# Reading a nanobody interface with divalent cation tolerance protein

The target is divalent cation tolerance protein: MLRDDDVVLIVSNAPDTAIARQIAQGLVGQGLAACVNLGAPIVSVYRWQGAVEQAEEIPLTIKTTRGAQEAVVQALGRLHPYEVPEIIVLPVTGGLTAYLDWVREQTRQPASD

The starting binder is a nanobody (VHH): QVQLQESGGGLVQPGGSLRLSCAASGFTLSDYDMSWVRQAPGEGREWVSYILNKGDFQYYADSVKGRFTIARDNVKNTLYLLMDSLKSDDTAVYYCARVRTGNFVSLKDERYDVWGQGTQVTVSS

Predicted structure:
Amino acid sequence: MLRDDDVVLIVSNAPDTAIARQIAQGLVGQGLAACVNLGAPIVSVYRWQGAVEQAEEIPLTIKTTRGAQEAVVQALGRLHPYEVPEIIVLPVTGGLTAYLDWVREQTRQPASD
Amino acid sequence: QVQLQESGGGLVQPGGSLRLSCAASGFTLSDYDMSWVRQAPGEGREWVSYILNKGDFQYYADSVKGRFTIARDNVKNTLYLLMDSLKSDDTAVYYCARVRTGNFVSLKDERYDVWGQGTQVTVSS
């Protein structure tokens, strides 16, 4: 049974460090994420409109809860410069209890109305 | 015909301000993400600022954040770059560019399908 306070990771990529940082600051500042990690630059290889392309991207790893998940996905959709951004949710099946409790505290959402 | 035309460049002293304009014709500016890109003498092009078409969110390179403001006037179909606290390092040709629609947006040249001709900004004491 999935609960609203279950911790999840949300992964996404941004086209630049400055954009990634500003997205991360927005999510944390709004209490939608407890932490966002910005990774080292990666090369993404993909097919788009019949061609294989590549781009340099900055990975984002977002620590949040199931209760905040929809808000995070919607915020990323509005903030992200890509038309169809990578936004993937992964369940967290365990971890250090104190850390997971901290994530829950930082992302506690008001009742969903 | 799709076109972008920059204006408003010039010579300014350090600490001064300029407003660049980019008039769009042949397309609706608000349908596209837009970017300002600059090129200093002898250097490659450097992304400066980015504005999303799907909201009022704007992004800035670290070198200009807090000093420059990107803005869009949908009625005039015009993009602006408001530059304050100008430094000699800001001397460059400034281009506005239309971002190609796609799933991946590079800030590099290949992601822009329409470019203006550029306007020179020179910051000199």
């Amino acid at each position: 049974m999935l609960r609203d306070d279950d911790v999840v990771l949300i992964v996404s990529n941004a086209p630049d460090t400055a954009i990634a940082r500003q997205i991360a600051q927005g999510l944390v500042g709004q209490g939608l994420a407890a932490c966002v990690n910005l990774g080292a630059p990666i090369v993404s290889v993909y097919r788009w409109q019949g061609a294989v392309e590549q781009a340099e991207e900055i990975p984002l790893t977002i620590k949040t809860t199931r209760g905040a998940q929809e808000a995070v996905v919607q915020a990323l959709g509005r903030l992200h410069p890509y038309e169809v951004p990578e936004i993937i949710v992964l369940p967290v099946t365990g971890g250090l209890t104190a850390y997971l409790d901290w994530v829950r505290e930082q992302t506690r959402q008001p009742a969903s109305d | 015909q799709v076109q972008l035309q920059e204006s408003g460049g010039g010579l300014v002293q350090p600490g001064g301000s300029l407003r660049l304009s980019c008039a769009a014709s042949g397309f609706t500016l608000s349908d596209y993400d837009m970017s300002w890109v600059r090129q200093a003498p002898g250097e490659g092009r450097e992304w400066v600022s980015y504005i999303l078409n799907k909201g009022d969110f704007q992004y800035y390179a670290d070198s200009v954040k807090g000093r420059f403001t990107i803005a869009r006037d949908n009625v005039k179909n015009t993009l602006y770059l408001l530059m304050d606290s100008l430094k000699s390092d800001d001397t460059a040709v400034y281009y506005c560019a239309r971002v190609r629609t796609g799933n991946f947006v590079s800030l590099k040249d290949e992601r822009y399908d329409v470019w203006g001709q550029g306007t020179q900004v020179t910051v000199s004491s």

The site spans a helix and adjoining loop carrying target D16, I19, Q22 and I23, a second helix ending at target G77, R78 and L79, and the following loop of target H80, P81 and Y82. Strands contribute target Y46, W48 and E57.

Residues not marked as the target's belong to the binder, and numbering runs sequentially along each chain rather than by an antibody scheme. All structures and binding changes here are computed, with no measurement to confirm them. Each variant is compared with the parent sequence, the best design up to that point.

## CDR2 and CDR3 across the site

Q: F57, in CDR2, rests against target L79. What does F57V do?

A: The mutation is computed to be favorable, and V57 enters the parent sequence. Valine still meets target L79, which suggests that a compact hydrophobic group suffices and fits more easily than an aromatic ring.

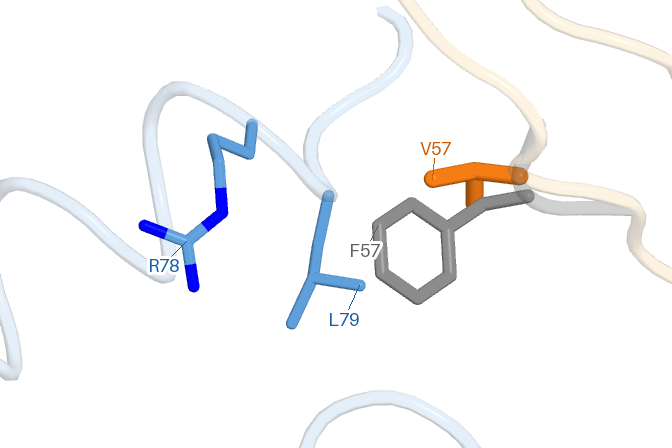
F57V beside target R78 and L79, with the old side chain in gray, the new one in orange and target residues in blue. Here and below, any dashes link polar atoms that lie close in one sampled model; the text counts only contacts that most of the models share.

Q: Y59, in CDR2, lies against target I19, Q22, I23 and L79 and hydrogen-bonds to the backbone of that leucine. In CDR3, F104 contacts target Y46, E57 and Y82, while R111 forms a salt bridge with target E53. How does Y59F+F104Y+R111K fare?

A: Predicted binding is much weaker, and the binder cannot be placed reliably. Phenylalanine lacks the hydroxyl that Y59 uses for its hydrogen bond, a plausible cost, although the three mutations cannot be judged separately.

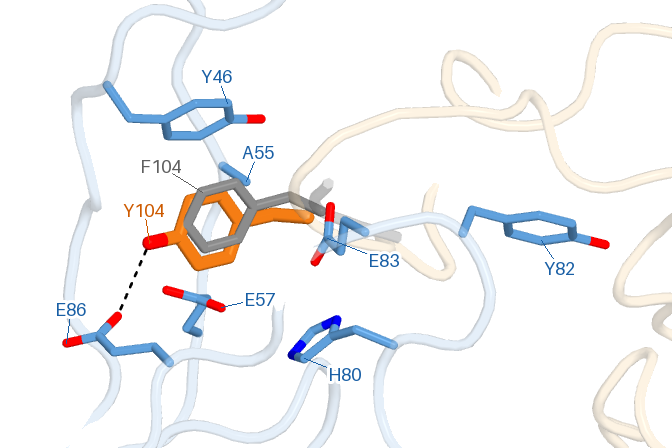
F104Y among target residues including Y46, E57 and Y82.

Q: The backbone of G102, in CDR3, hydrogen-bonds to target E83. What follows from G102W?

A: The modelled interface deteriorates sharply, leaving no trustworthy bound arrangement. Glycine takes little room and permits unusual backbone angles, so tryptophan may crowd the site or distort the loop.

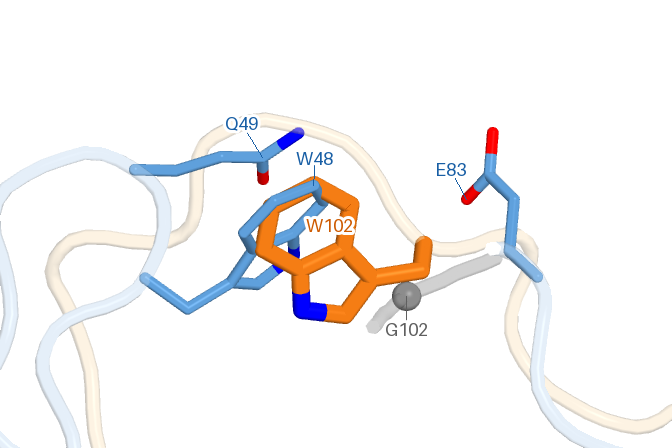
G102W laid onto the parent's pose, near target W48, Q49 and E83.

Q: Y59 bridges the two target helices. In CDR3, N103 contacts target W48, and L107 meets target P15 and D16. What is the effect of Y59L+N103V+L107W?

A: The variant is computed to be highly unfavorable, and its position on the target is uncertain. Leucine cannot supply the tyrosine's hydrogen bond, but either CDR3 mutation could also contribute.

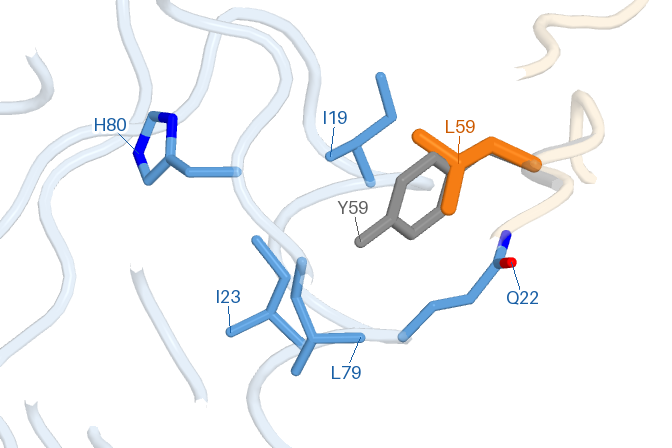
Y59L laid onto the parent's pose, with target I19, Q22, I23 and L79.

Q: D33, in CDR1, grazes target P81, V57 contacts target L79, and F104 lies against target Y46, E57 and Y82. How does D33G+V57W+F104W compare?

A: Predicted binding is far weaker, with no dependable model of the complex. Two tryptophans may be too bulky for these surfaces, and glycine may loosen CDR1, though neither explanation is tested alone.

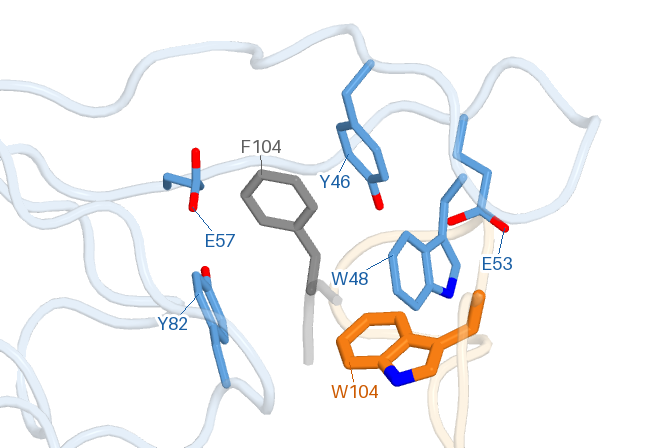
F104W laid onto the parent's pose, near target Y46, W48, E57 and Y82.

Q: N103 sits against target W48. What happens with N103R?

A: Predicted binding is essentially unchanged, so the parent sequence keeps N103. Arginine only brushes target W48 and E83, and its charge apparently finds no firm partner.

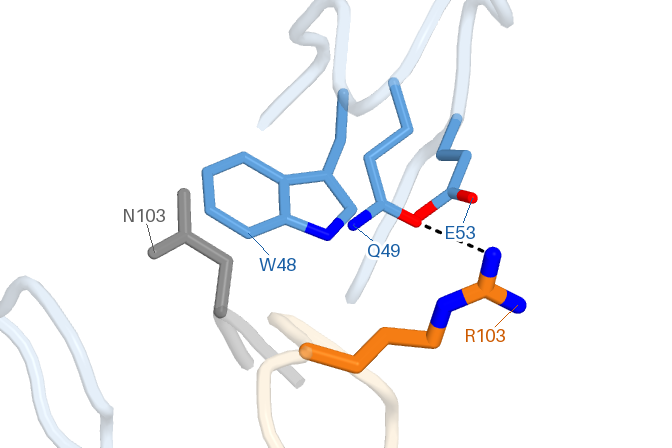
N103R near target W48, Q49 and E53, with the parent laid onto the variant's pose.

Q: In CDR2, G55 has no lasting target contact and Q58 skims target Q22. F104 contacts target Y46, E57 and Y82. What does G55S+Q58T+F104R do?

A: The modelled interface improves greatly, and all three mutations join the parent sequence. S55 touches target R78 and hydrogen-bonds to its backbone, T58 still skims target Q22, and R104 lies against target Y82. Framework residue W47 also gains a hydrogen bond to target D16.

A small hydroxyl group suits the exposed backbone at a helix end, and arginine may suit the aromatic and acidic surface near target E57. No single mutation can be given the credit.

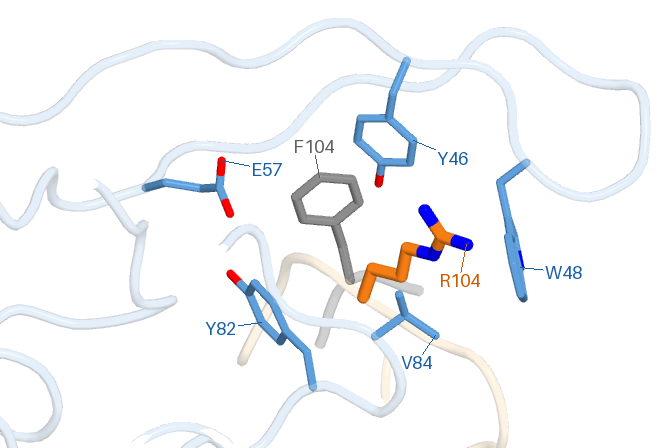
F104R with target Y46, W48, E57, Y82 and V84.

## Around the target's helix end and the loop that follows

Q: V57 contacts target L79, Y59 spans both helices, and L107 now touches target D16 and I19. How does V57W+Y59T+L107I fare?

A: The combination is computed to be strongly unfavorable and yields no reliable binding geometry. Threonine is probably too short to replace Y59, and tryptophan may crowd target L79, but their effects are entangled with that of L107I.

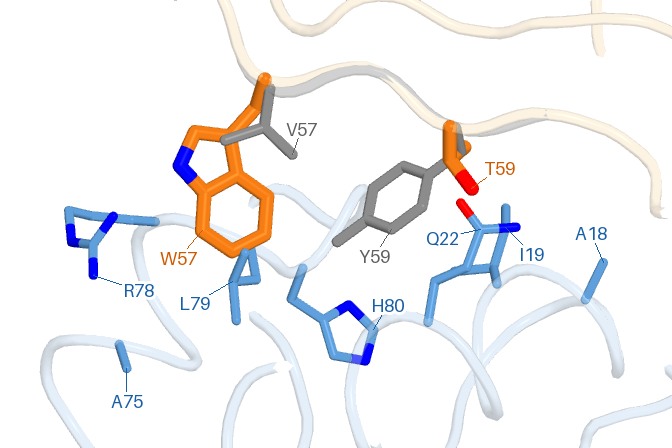
Y59T and V57W laid onto the parent's pose, near target I19, Q22, R78 and L79.

Q: L52, in CDR2, rests on target P81. What is the effect of L52V?

A: Predicted binding is weaker. Valine makes only glancing contact with target R78 through P81. K54 loses its hydrogen bonds to the backbone of target H80 and Y82, and R104 leaves target Y82.

New bonds from Y50 to the backbone of target P81, and from R111 to target Y46 and E53, evidently do not compensate. Leucine's shape may help seat the neighboring residues.

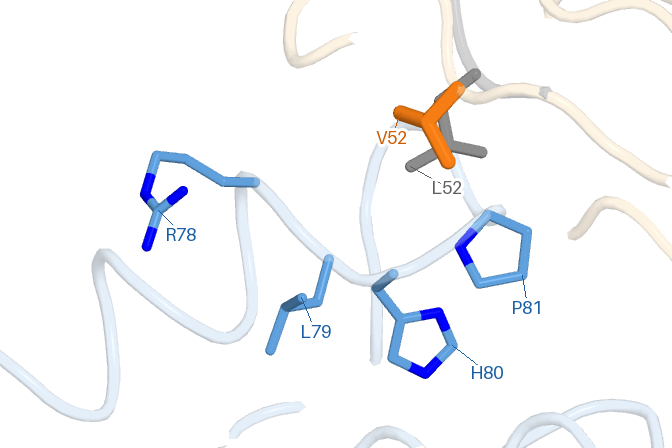
L52V facing target R78, L79, H80 and P81.

Q: G102 now lightly touches target W48 and E83. What happens with G102L?

A: The modelled interface deteriorates severely. Leucine merely grazes target W48, while W47 gains contact with target A18 but loses its hydrogen bond to target D16. Together with G102W, this suggests that the loop needs glycine's small size or flexibility.

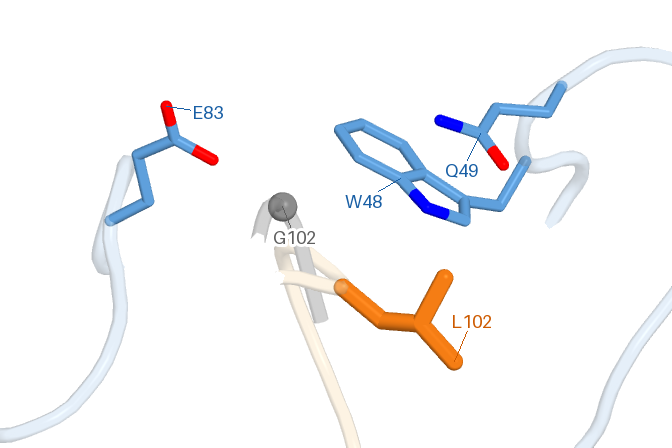
G102L beside target W48, Q49 and E83.

Q: K54, in CDR2, hydrogen-bonds to the backbone of target G77, H80 and Y82. Y59 bridges the helices, and G102 brushes target W48 and E83. What follows from K54I+Y59R+G102E?

A: Predicted binding is much weaker, and no convincing complex emerges. Any of the mutations could be responsible: isoleucine cannot make lysine's hydrogen bonds, arginine brings charge to a largely hydrophobic patch, and glutamate may repel target E83.

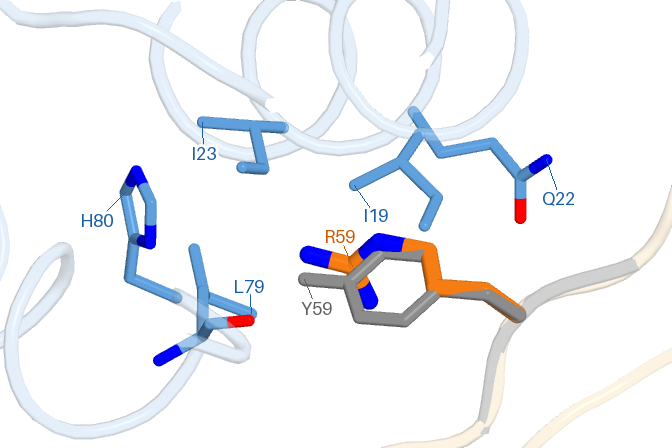
Y59R laid onto the parent's pose, among target I19, Q22, I23 and L79.

Q: Y50, in CDR2, contacts target P81, while R104 and V105 both meet target Y82. How does Y50F+R104I+V105A compare?

A: The variant is computed to be unfavorable. F50 keeps the proline contact, but I104 scarcely reaches target Y82 and A105 contacts target Y46 instead. Reduced packing around target Y82 is a likely cause, though the lost charge or hydroxyl may matter too.

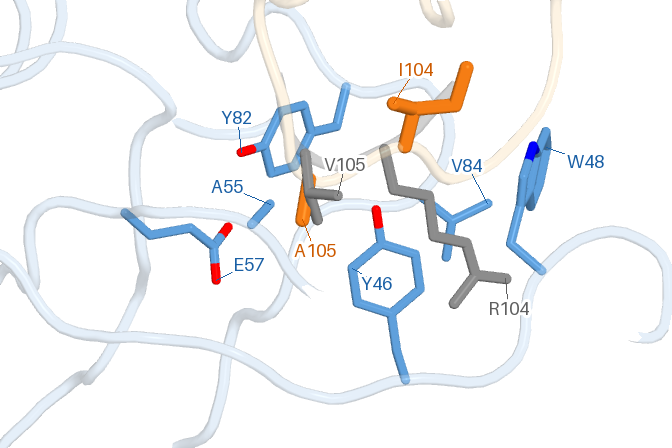
V105A and R104I near target Y46, W48, E57 and Y82.

Q: V57 sits against target L79. What does V57I do?

A: The modelled interface deteriorates, even though isoleucine touches both target R78 and L79. Since valine also outperforms phenylalanine, extra bulk here probably disturbs the fit more than added contact helps it.

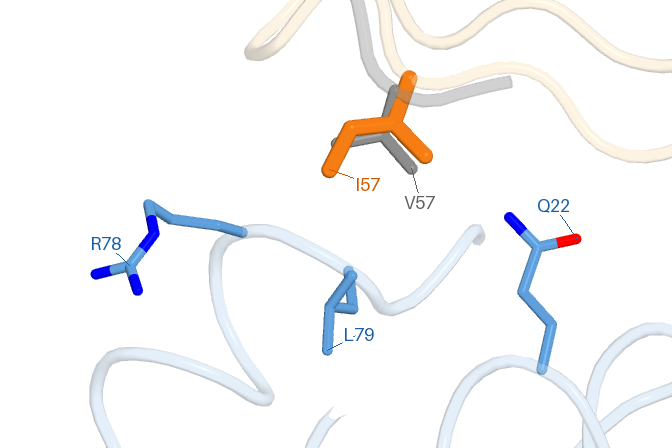
V57I with target Q22, R78 and L79.

Q: K54 donates hydrogen bonds to the backbone of target G77, H80 and Y82. How does K54L fare?

A: Predicted binding is far weaker, and leucine makes no persistent target contact. The C-terminal end of a helix exposes carbonyl oxygens, which likely favor lysine's positive amino group and offer little to a hydrocarbon.

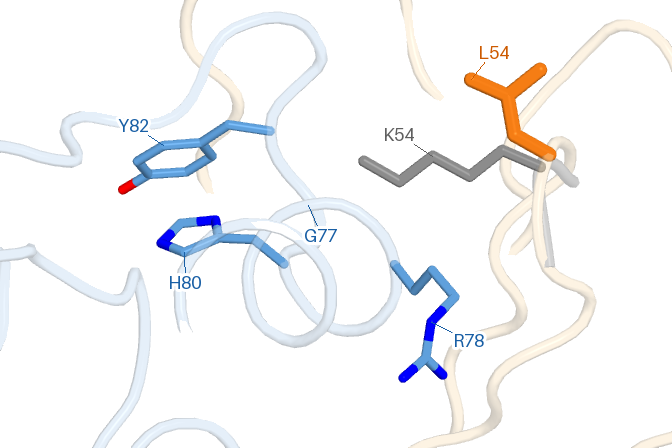
K54L beside target G77, R78, H80 and Y82.

Q: L52 lies against target P81. What happens with L52M?

A: The mutation is computed to be unfavorable. Methionine reaches target L79, H80 and P81, but W47 loses both its packing and its hydrogen bond with target D16. Shorter and longer replacements each disturb contacts elsewhere, suggesting that leucine helps set how the binder sits.

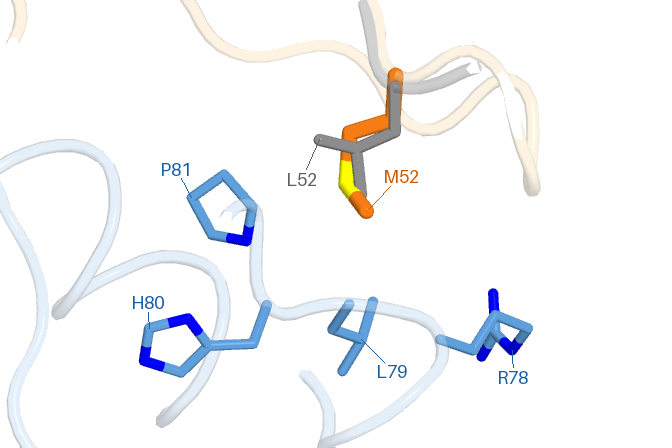
L52M facing target R78, L79, H80 and P81.

## The CDR3 periphery and the patch between the helices

Q: In the current parent sequence, R111 has no stable contact with the target. What is the effect of R111G?

A: Predicted binding is much stronger, and G111 is carried forward. Glycine makes no stable target contact either, and W47 gains contact with target A18. These contacts do not explain so large an effect, which might come from CDR3 settling more easily.

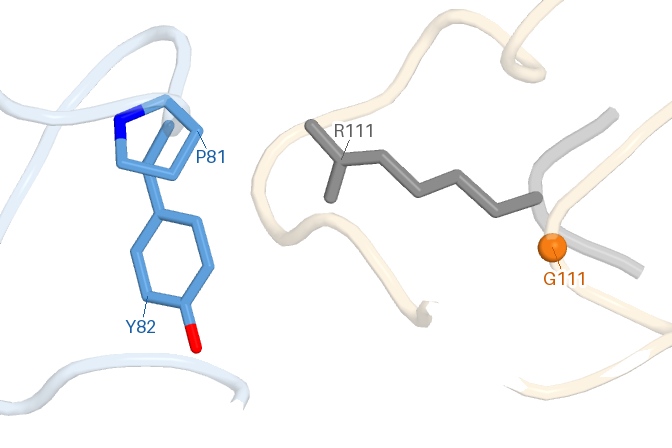
R111G shown with target P81 and Y82.

Q: Y59 contacts target I19, Q22 and I23 and hydrogen-bonds to the backbone of target L79. What follows from Y59M?

A: The modelled interface deteriorates greatly. Methionine touches target I19, Q22 and L79, but the hydrogen bond and the contact with target I23 disappear. W47 separates from target D16, which L107 now touches, and a backbone hydrogen bond to target Q22 passes from Y60 to T58. Tyrosine's rigid ring and hydroxyl probably hold the two helices in a way that a flexible chain cannot.

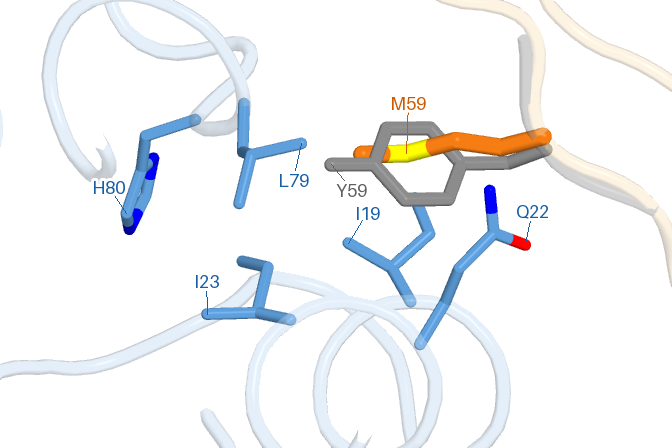
Y59M among target I19, Q22, I23, L79 and H80.

## The whole interface

The best design overall carries G55S+F57V+Q58T+F104R+R111G: QVQLQESGGGLVQPGGSLRLSCAASGFTLSDYDMSWVRQAPGEGREWVSYILNKSDVTYYADSVKGRFTIARDNVKNTLYLLMDSLKSDDTAVYYCARVRTGNRVSLKDEGYDVWGQGTQVTVSS

Its complex is modelled with confidence, and its predicted binding is much stronger than that of the starting nanobody.

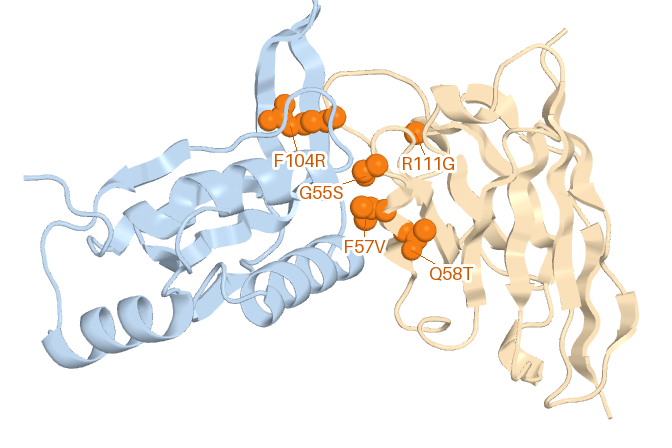
The final complex, with the target in pale blue, the binder in pale orange and side chains that differ from the start as orange spheres.

The predictions favor a binder that combines hydrogen bonds to the target's backbone with closely sized hydrophobic groups. In CDR2, this means lysine at 54 for the carbonyls around the helix end, tyrosine at 59 between the helices, leucine at 52 on target P81 and valine at 57 on target L79. Serine at 55 adds a backbone hydrogen bond to target R78, although its benefit is seen only in combination.

In CDR3, they favor glycine at 102 and 111, while position 103 accepts either asparagine or arginine. R104, also introduced in combination, contacts target Y46 and Y82 and forms a salt bridge with target E57 in the final model, with V105 also against target Y82. Framework residues W47, Y60, D62 and K65 engage the stretch from target D16 to Q25, though no variant tests them directly.

The predictions argue against bulky side chains at 102, residues larger than valine at 57, shortening or lengthening L52, and replacements that give up the hydrogen bonds of K54 or Y59.